The surface this nanobody covers is mostly helical, with an acidic stretch beside a patch of hydrophobic side chains. It belongs to a RelE/ParE family toxin of a type II toxin-antitoxin system from Bacteroidota. Structures and outcomes alike are computed, not measured: each binding change reflects how favorable a variant's predicted interface looks.

Target sequence: MYSLNIRLLAKEDIQEIVDYYDEKVPTVTDKFLTALFSDIELLKKNPLLFEKKYRDTRVRFMKHFPFGVHYRLVNNKVEILAVLHTSRNPKIWEER

Starting nanobody: QVQLVESGGGLVQAGGSLRLSCAASGFDFSRVAVHWYRQAPGKEREWVAAISRRGDRTHYADSVKGRFTISRDNAKNTVYLQMNSLKPEDTAVYYCNVHLLHLEEVFIKYWGQGTQVTVSS

Numbering runs sequentially along each chain, not by an antibody scheme, and substitutions are always in the binder. Initially, CDR2 faces target D19 and E23, framework W47 rests on target P26 and T27, and CDR3 reaches target I14, L33 and F37. Each step modifies the reference, the best design so far.

Step 1 changes R to Y at position 31 and A to T at position 33, both in CDR1. R31 grazes target Q15, and A33 sits against target D22. Following these substitutions, predicted binding is reduced. No reliable pose emerges, so crowding by the branched threonine is only a possibility.

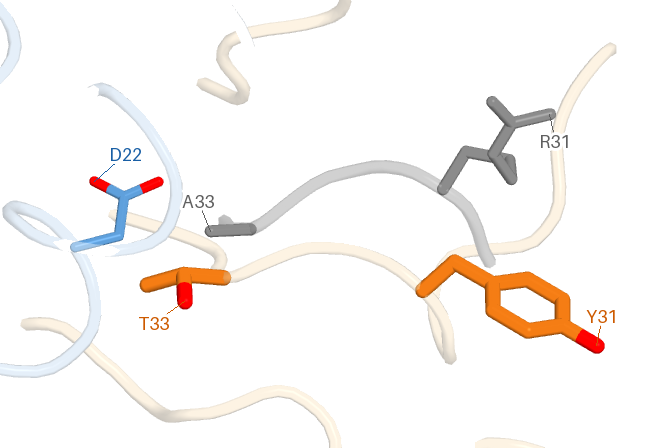
Substitutions at 31 and 33 near target D22, with old side chains gray, new ones orange and target residues blue. The close-ups each come from a single predicted structure, whose polar contacts are dashed; some don't hold up in repeat predictions, and the text doesn't count them.

Step 2 tries L to H at position 101 and F to M at position 107, in CDR3. Both original residues contact target I14, and F107 also meets target L33 and F37. Modelled binding holds about steady. H101 lies against target K11 and Q15, with a backbone hydrogen bond to Q15, while M107 only brushes F37. The new polar contact may offset lost hydrophobic packing.

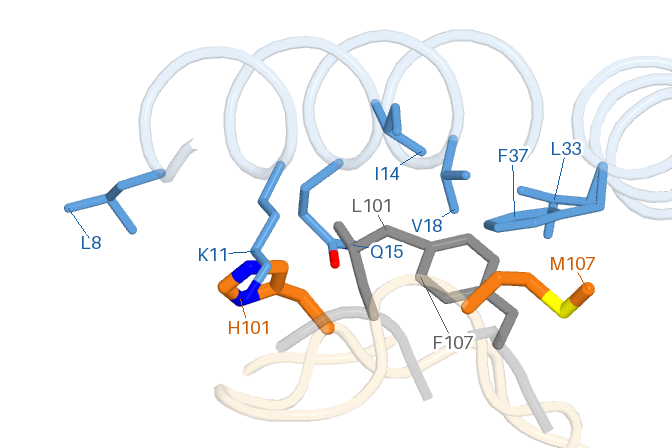
H101 and M107 with target K11, I14, Q15, L33 and F37.

Step 3 substitutes H to Y at position 59 and L to S at position 101. H59 touches target E23 and P26 and hydrogen bonds to the E23 backbone; L101 contacts target I14. Predicted affinity turns out essentially unchanged. Y59 preserves the hydrogen bond, and S101 adds others to target K11 and Q15, perhaps compensating for a lost salt bridge between binder R53 and target D19.

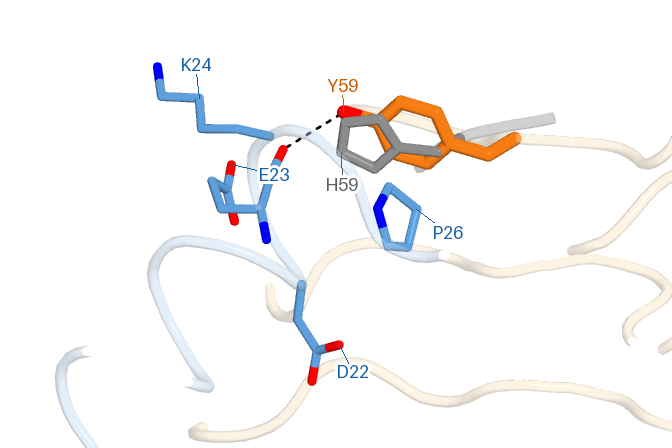
H to Y at position 59, beside target E23 and P26.

Step 4 combines R to G at position 53, L to D at position 103 and E to H at position 104. R53 pairs with target D19, while the other two skim target K11. The variant is predicted to bind less strongly than the reference. Its placement is uncertain, but removing a positive charge opposite an acidic surface is a plausible cost.

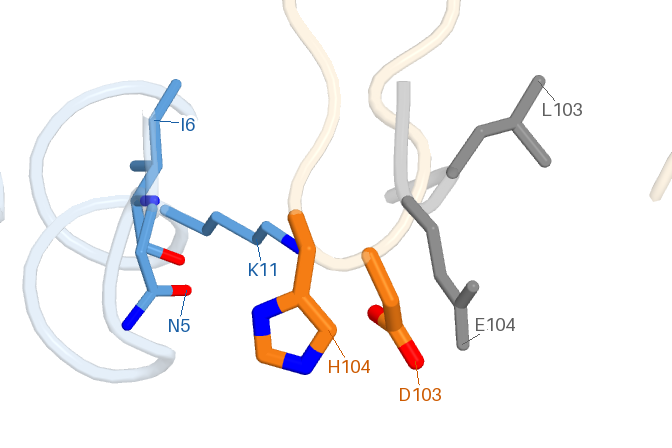
D103 and H104 laid onto the reference pose, near target I6 and K11.

Step 5 brings A to G at position 33, L to P at position 103 and V to Y at position 106. The original residues respectively meet target D22, skim target K11 and rest on target F37. As a result, computed affinity is neither gained nor lost. G33 hardly reaches D22 and Y106 has no stable partner, but a backbone hydrogen bond from P103 to K11 may balance this.

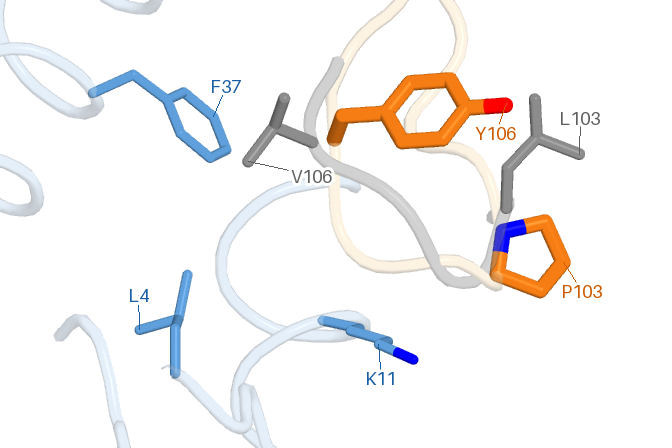
P103 and Y106 with target L4, K11 and F37.

Step 6 makes R to H at position 53, H to L at position 99 and F to M at position 107. R53 pairs with target D19, H99 lies on target T29, D30 and L33, and F107 covers the hydrophobic patch. We would expect weaker binding than the reference's. No dependable pose is found. Since M107 was tolerated in step 2, suspicion leans toward the other substitutions.

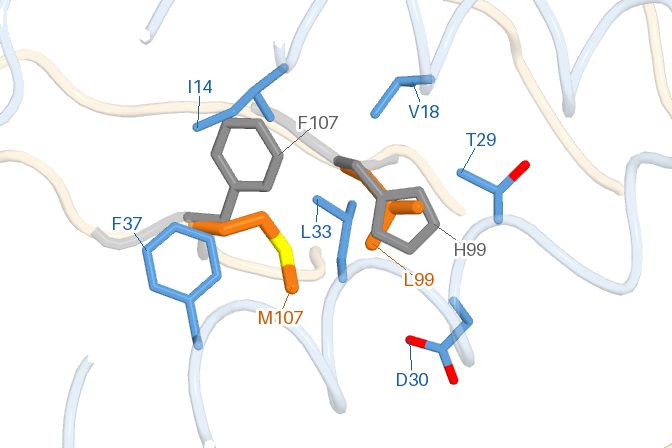
L99 and M107 with target I14, D30, L33 and F37.

Step 7 introduces A to H at position 33, R to D at position 53 and H to I at position 59, whose partners include target D22, D19 and E23, respectively. Following this, modelled binding is reduced. The pose is unresolved, though aspartate could repel D19, and isoleucine's side chain cannot hydrogen bond to the E23 backbone.

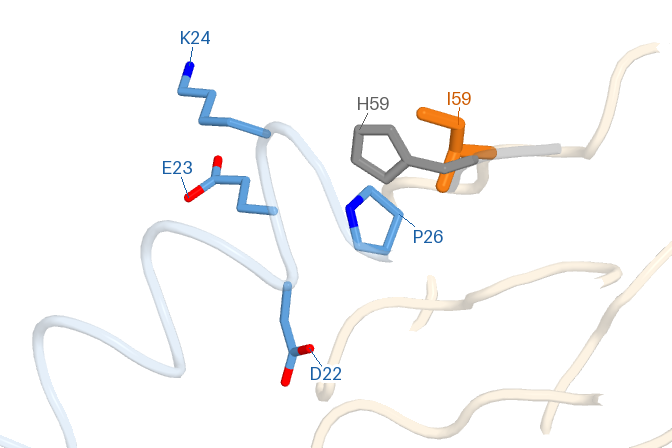
H to I at position 59, near target D22, E23 and P26.

Step 8 takes R to G at position 31, R to E at position 53 and L to T at position 103. R53 has its salt bridge to target D19; the others lightly touch target Q15 and K11. Predicted binding deteriorates. There is no trustworthy pose, but trading two arginines for glycine and an acid probably suits this negative surface poorly.

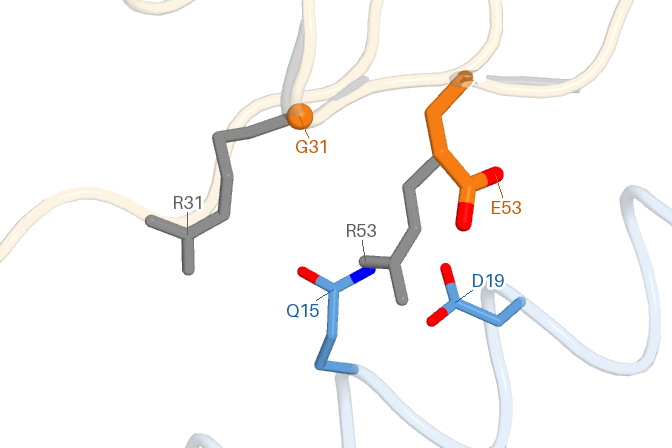
G31 and E53 laid onto the reference pose, with target Q15 and D19.

Step 9 changes G to R at position 55, H to W at position 99 and L to W at position 101. G55 has no regular partner, H99 meets target T29, D30 and L33, and L101 meets target I14. Predicted affinity turns out much higher, and this variant becomes the reference. W99 lies on D30 and L33, while W101 spans target I6, K11, I14 and F37. Binder S52 also settles against target D22 and E23. The large rings probably bury more surface, and R55, though without a steady contact, may add favorable charge. Their separate contributions are unknown.

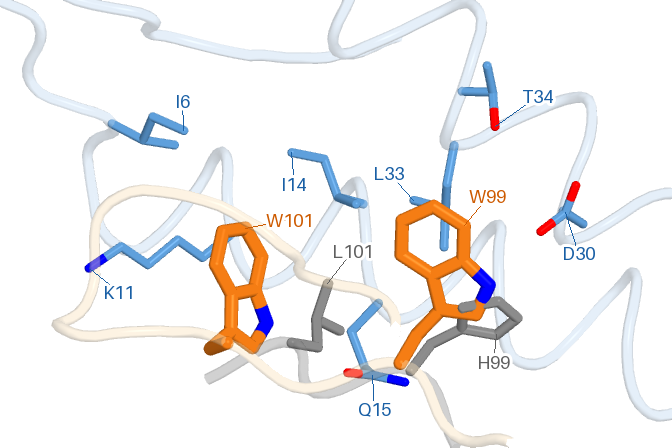
W99 and W101 with target I6, K11, I14, D30 and L33.

Step 10 tests A to V at position 33, V to L at position 106 and F to I at position 107. A33 touches target D22, and both CDR3 residues touch target F37. The variant is modelled to bind far less strongly. V33 shifts to target D19, L106 loses steady contact, and I107 meets target Q15 and L33 but not I14 or F37. Shape appears to matter even when side chains stay hydrophobic.

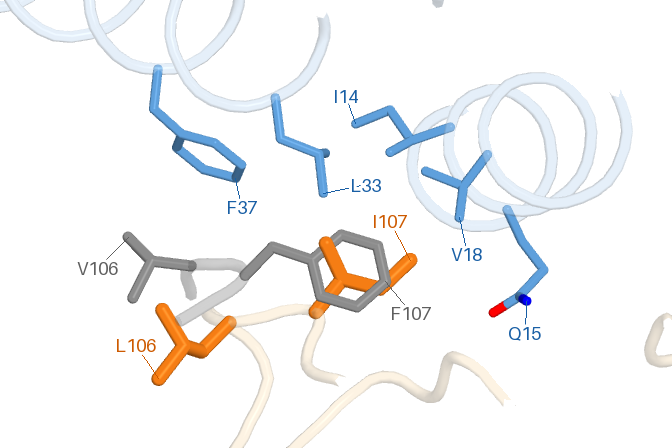
L106 and I107 with target I14, Q15, L33 and F37.

Step 11 applies S to N at position 52, R to T at position 53 and F to L at position 107. S52 contacts target D22 and E23, R53 contacts target Q15 and D19, and F107 covers the hydrophobic patch. As a result, much predicted affinity is lost. No convincing pose remains; the acidic and hydrophobic regions may both be disturbed at once.

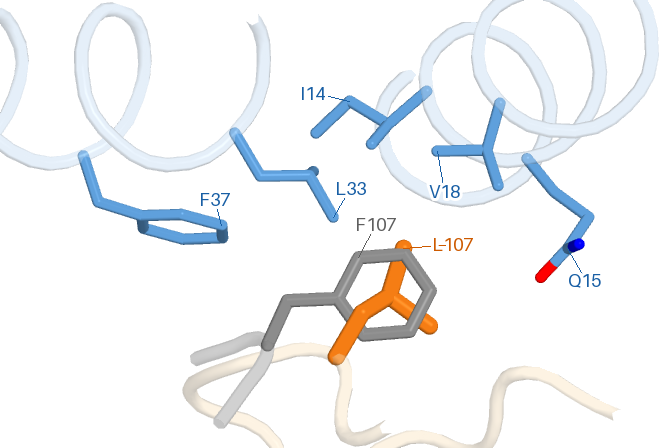
F to L at position 107, with target I14, L33 and F37.

Step 12 makes W to L at position 101 and E to G at position 105. W101 spans target I6, K11, I14 and F37, while E105 grazes target L4, I6 and F37. We would expect stronger binding, so this becomes the reference. L101 only brushes target Q15, and G105 makes little contact. However, binder F107 gains target Q15 and V18, and the backbone of binder L103 hydrogen bonds to K11, although binder E104 loses its bonds there. Glycine may let the loop reseat, and W101 is evidently dispensable in this setting.

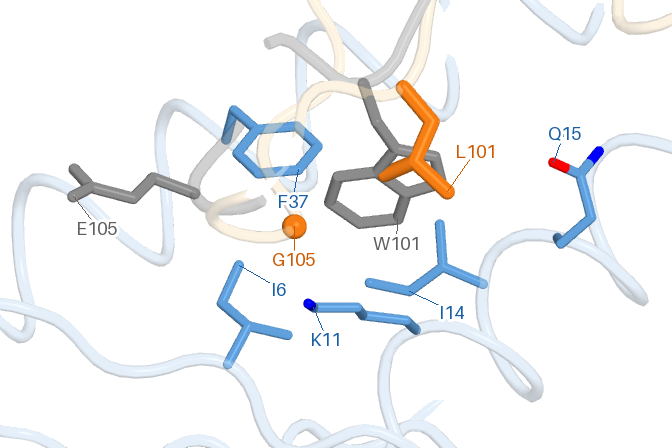
L101 and G105 with target I6, K11, Q15 and F37.

Step 13 combines A to G at position 33, R to T at position 57 and L to P at position 103, which contact target D22, E23 and K11, respectively. Following these substitutions, computed binding is about unaltered. G33 loosens from D22, but T57 still meets E23 and P103 keeps the hydrogen bond to K11. That bond uses the backbone, which likely explains the tolerance.

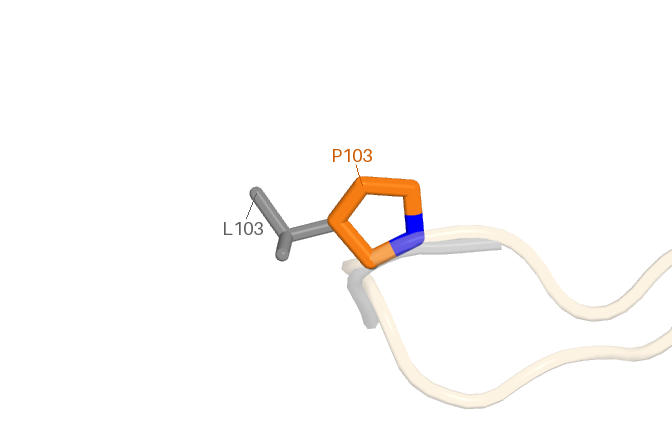
L to P at position 103, with no target residue close enough to draw.

Step 14 tries T to P at position 58 and L to W at position 101. T58 has no consistent partner, and L101 skims target Q15. Modelled binding deteriorates. W101 contacts target K11, I14 and F37 and hydrogen bonds to Q15, yet binder R54 loses its salt bridges to target E16 and E23. Proline may distort CDR2, though neither substitution is isolated.

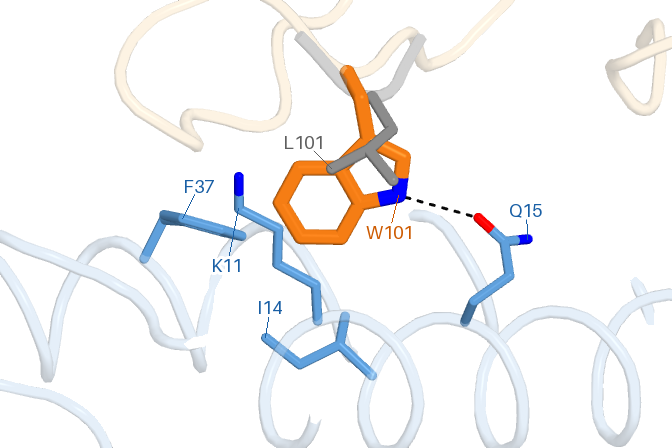
L to W at position 101, with target K11, I14, Q15 and F37.

Step 15 substitutes R to Y at position 53 and R to K at position 54. Both arginines pair with target D19, and R54 also bridges target E16 and E23. Predicted affinity turns out much lower. Y53 hydrogen bonds to D19, and K54 pairs with D19 alone. Lysine keeps the charge, but arginine's broad guanidinium group seems better able to engage neighboring acids.

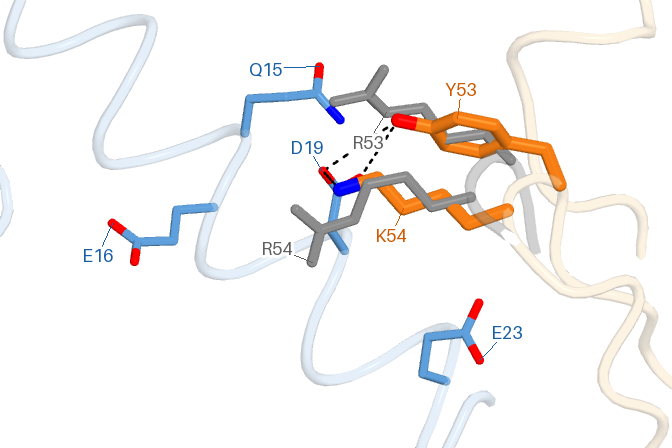
Y53 and K54 with target Q15, E16, D19 and E23.

Step 16 changes W to N at position 99 and K to R at position 109. W99 lies on target D30 and L33 and hydrogen bonds to D30, with which K109 forms a salt bridge. The variant is predicted to bind far less strongly. No reliable pose is available. Since R109 retains the charge, losing the indole ring is the likelier cause.

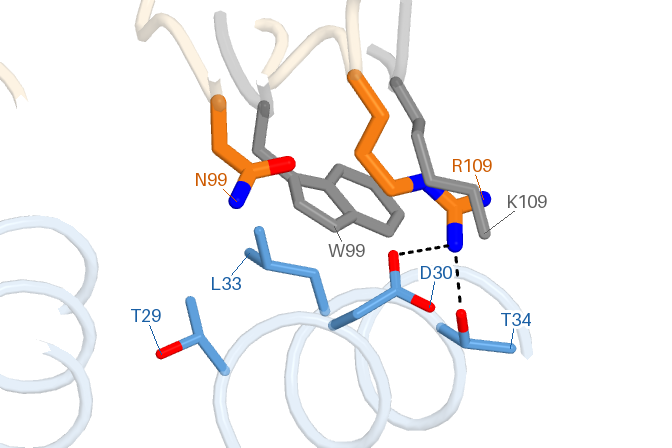
N99 and R109 with target T29, D30, L33 and T34.

Step 17 makes D to P at position 28, T to P at position 58 and E to S at position 104. Only E104 touches the target, lightly, at I6 and K11. As a result, some computed affinity is lost. The prolines have no steady contacts and S104 stays peripheral, but binder R54 again loses its bridge to target E16. The resemblance to step 14 suggests an indirect effect of P58.

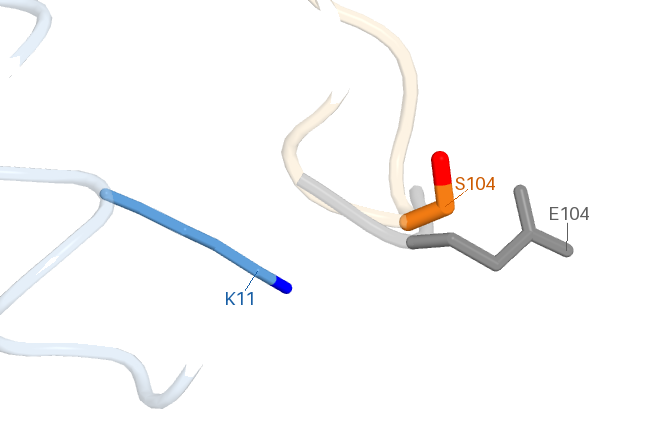
E to S at position 104, near target K11.

The best design comes from step 12 and carries G to R at position 55, H to W at position 99 and E to G at position 105. Its interface is confidently modelled, and its predicted binding is far stronger than the starting design's.

Final nanobody: QVQLVESGGGLVQAGGSLRLSCAASGFDFSRVAVHWYRQAPGKEREWVAAISRRRDRTHYADSVKGRFTISRDNAKNTVYLQMNSLKPEDTAVYYCNVWLLHLEGVFIKYWGQGTQVTVSS

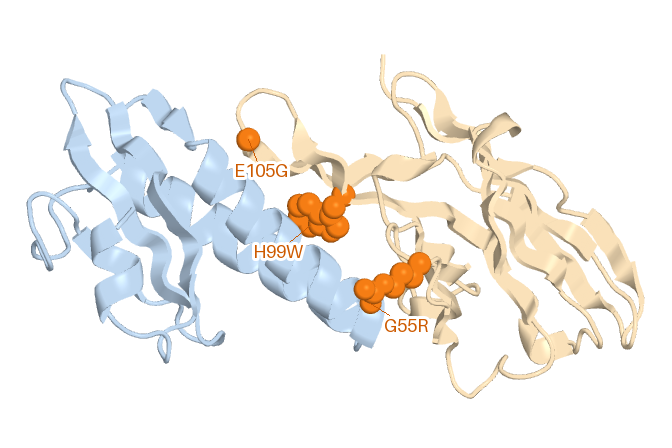
The final complex, with the target pale blue, the binder pale orange and side chains that differ from the start as orange spheres.

For this target, the predictions favor arginines at binder positions 53 and 54, facing target E16, D19 and E23. They also favor tryptophan at 99 over target D30 and L33, with K109 pairing with D30, and phenylalanine at 107 across target I14, V18, L33 and F37. Small residues at 33 and 52 fit against target D22, a hydrogen-bonding ring at 59 suits target E23 and P26, and V106 meets F37. Glycine at 105 accompanies the best fit, while 57, 101 and 103 allow some variety.

The predictions argue against replacing R53, especially with an acid, and against shrinking W99, enlarging A33 or placing proline at 58. Every substitution came with others, so these preferences are inferences from combinations.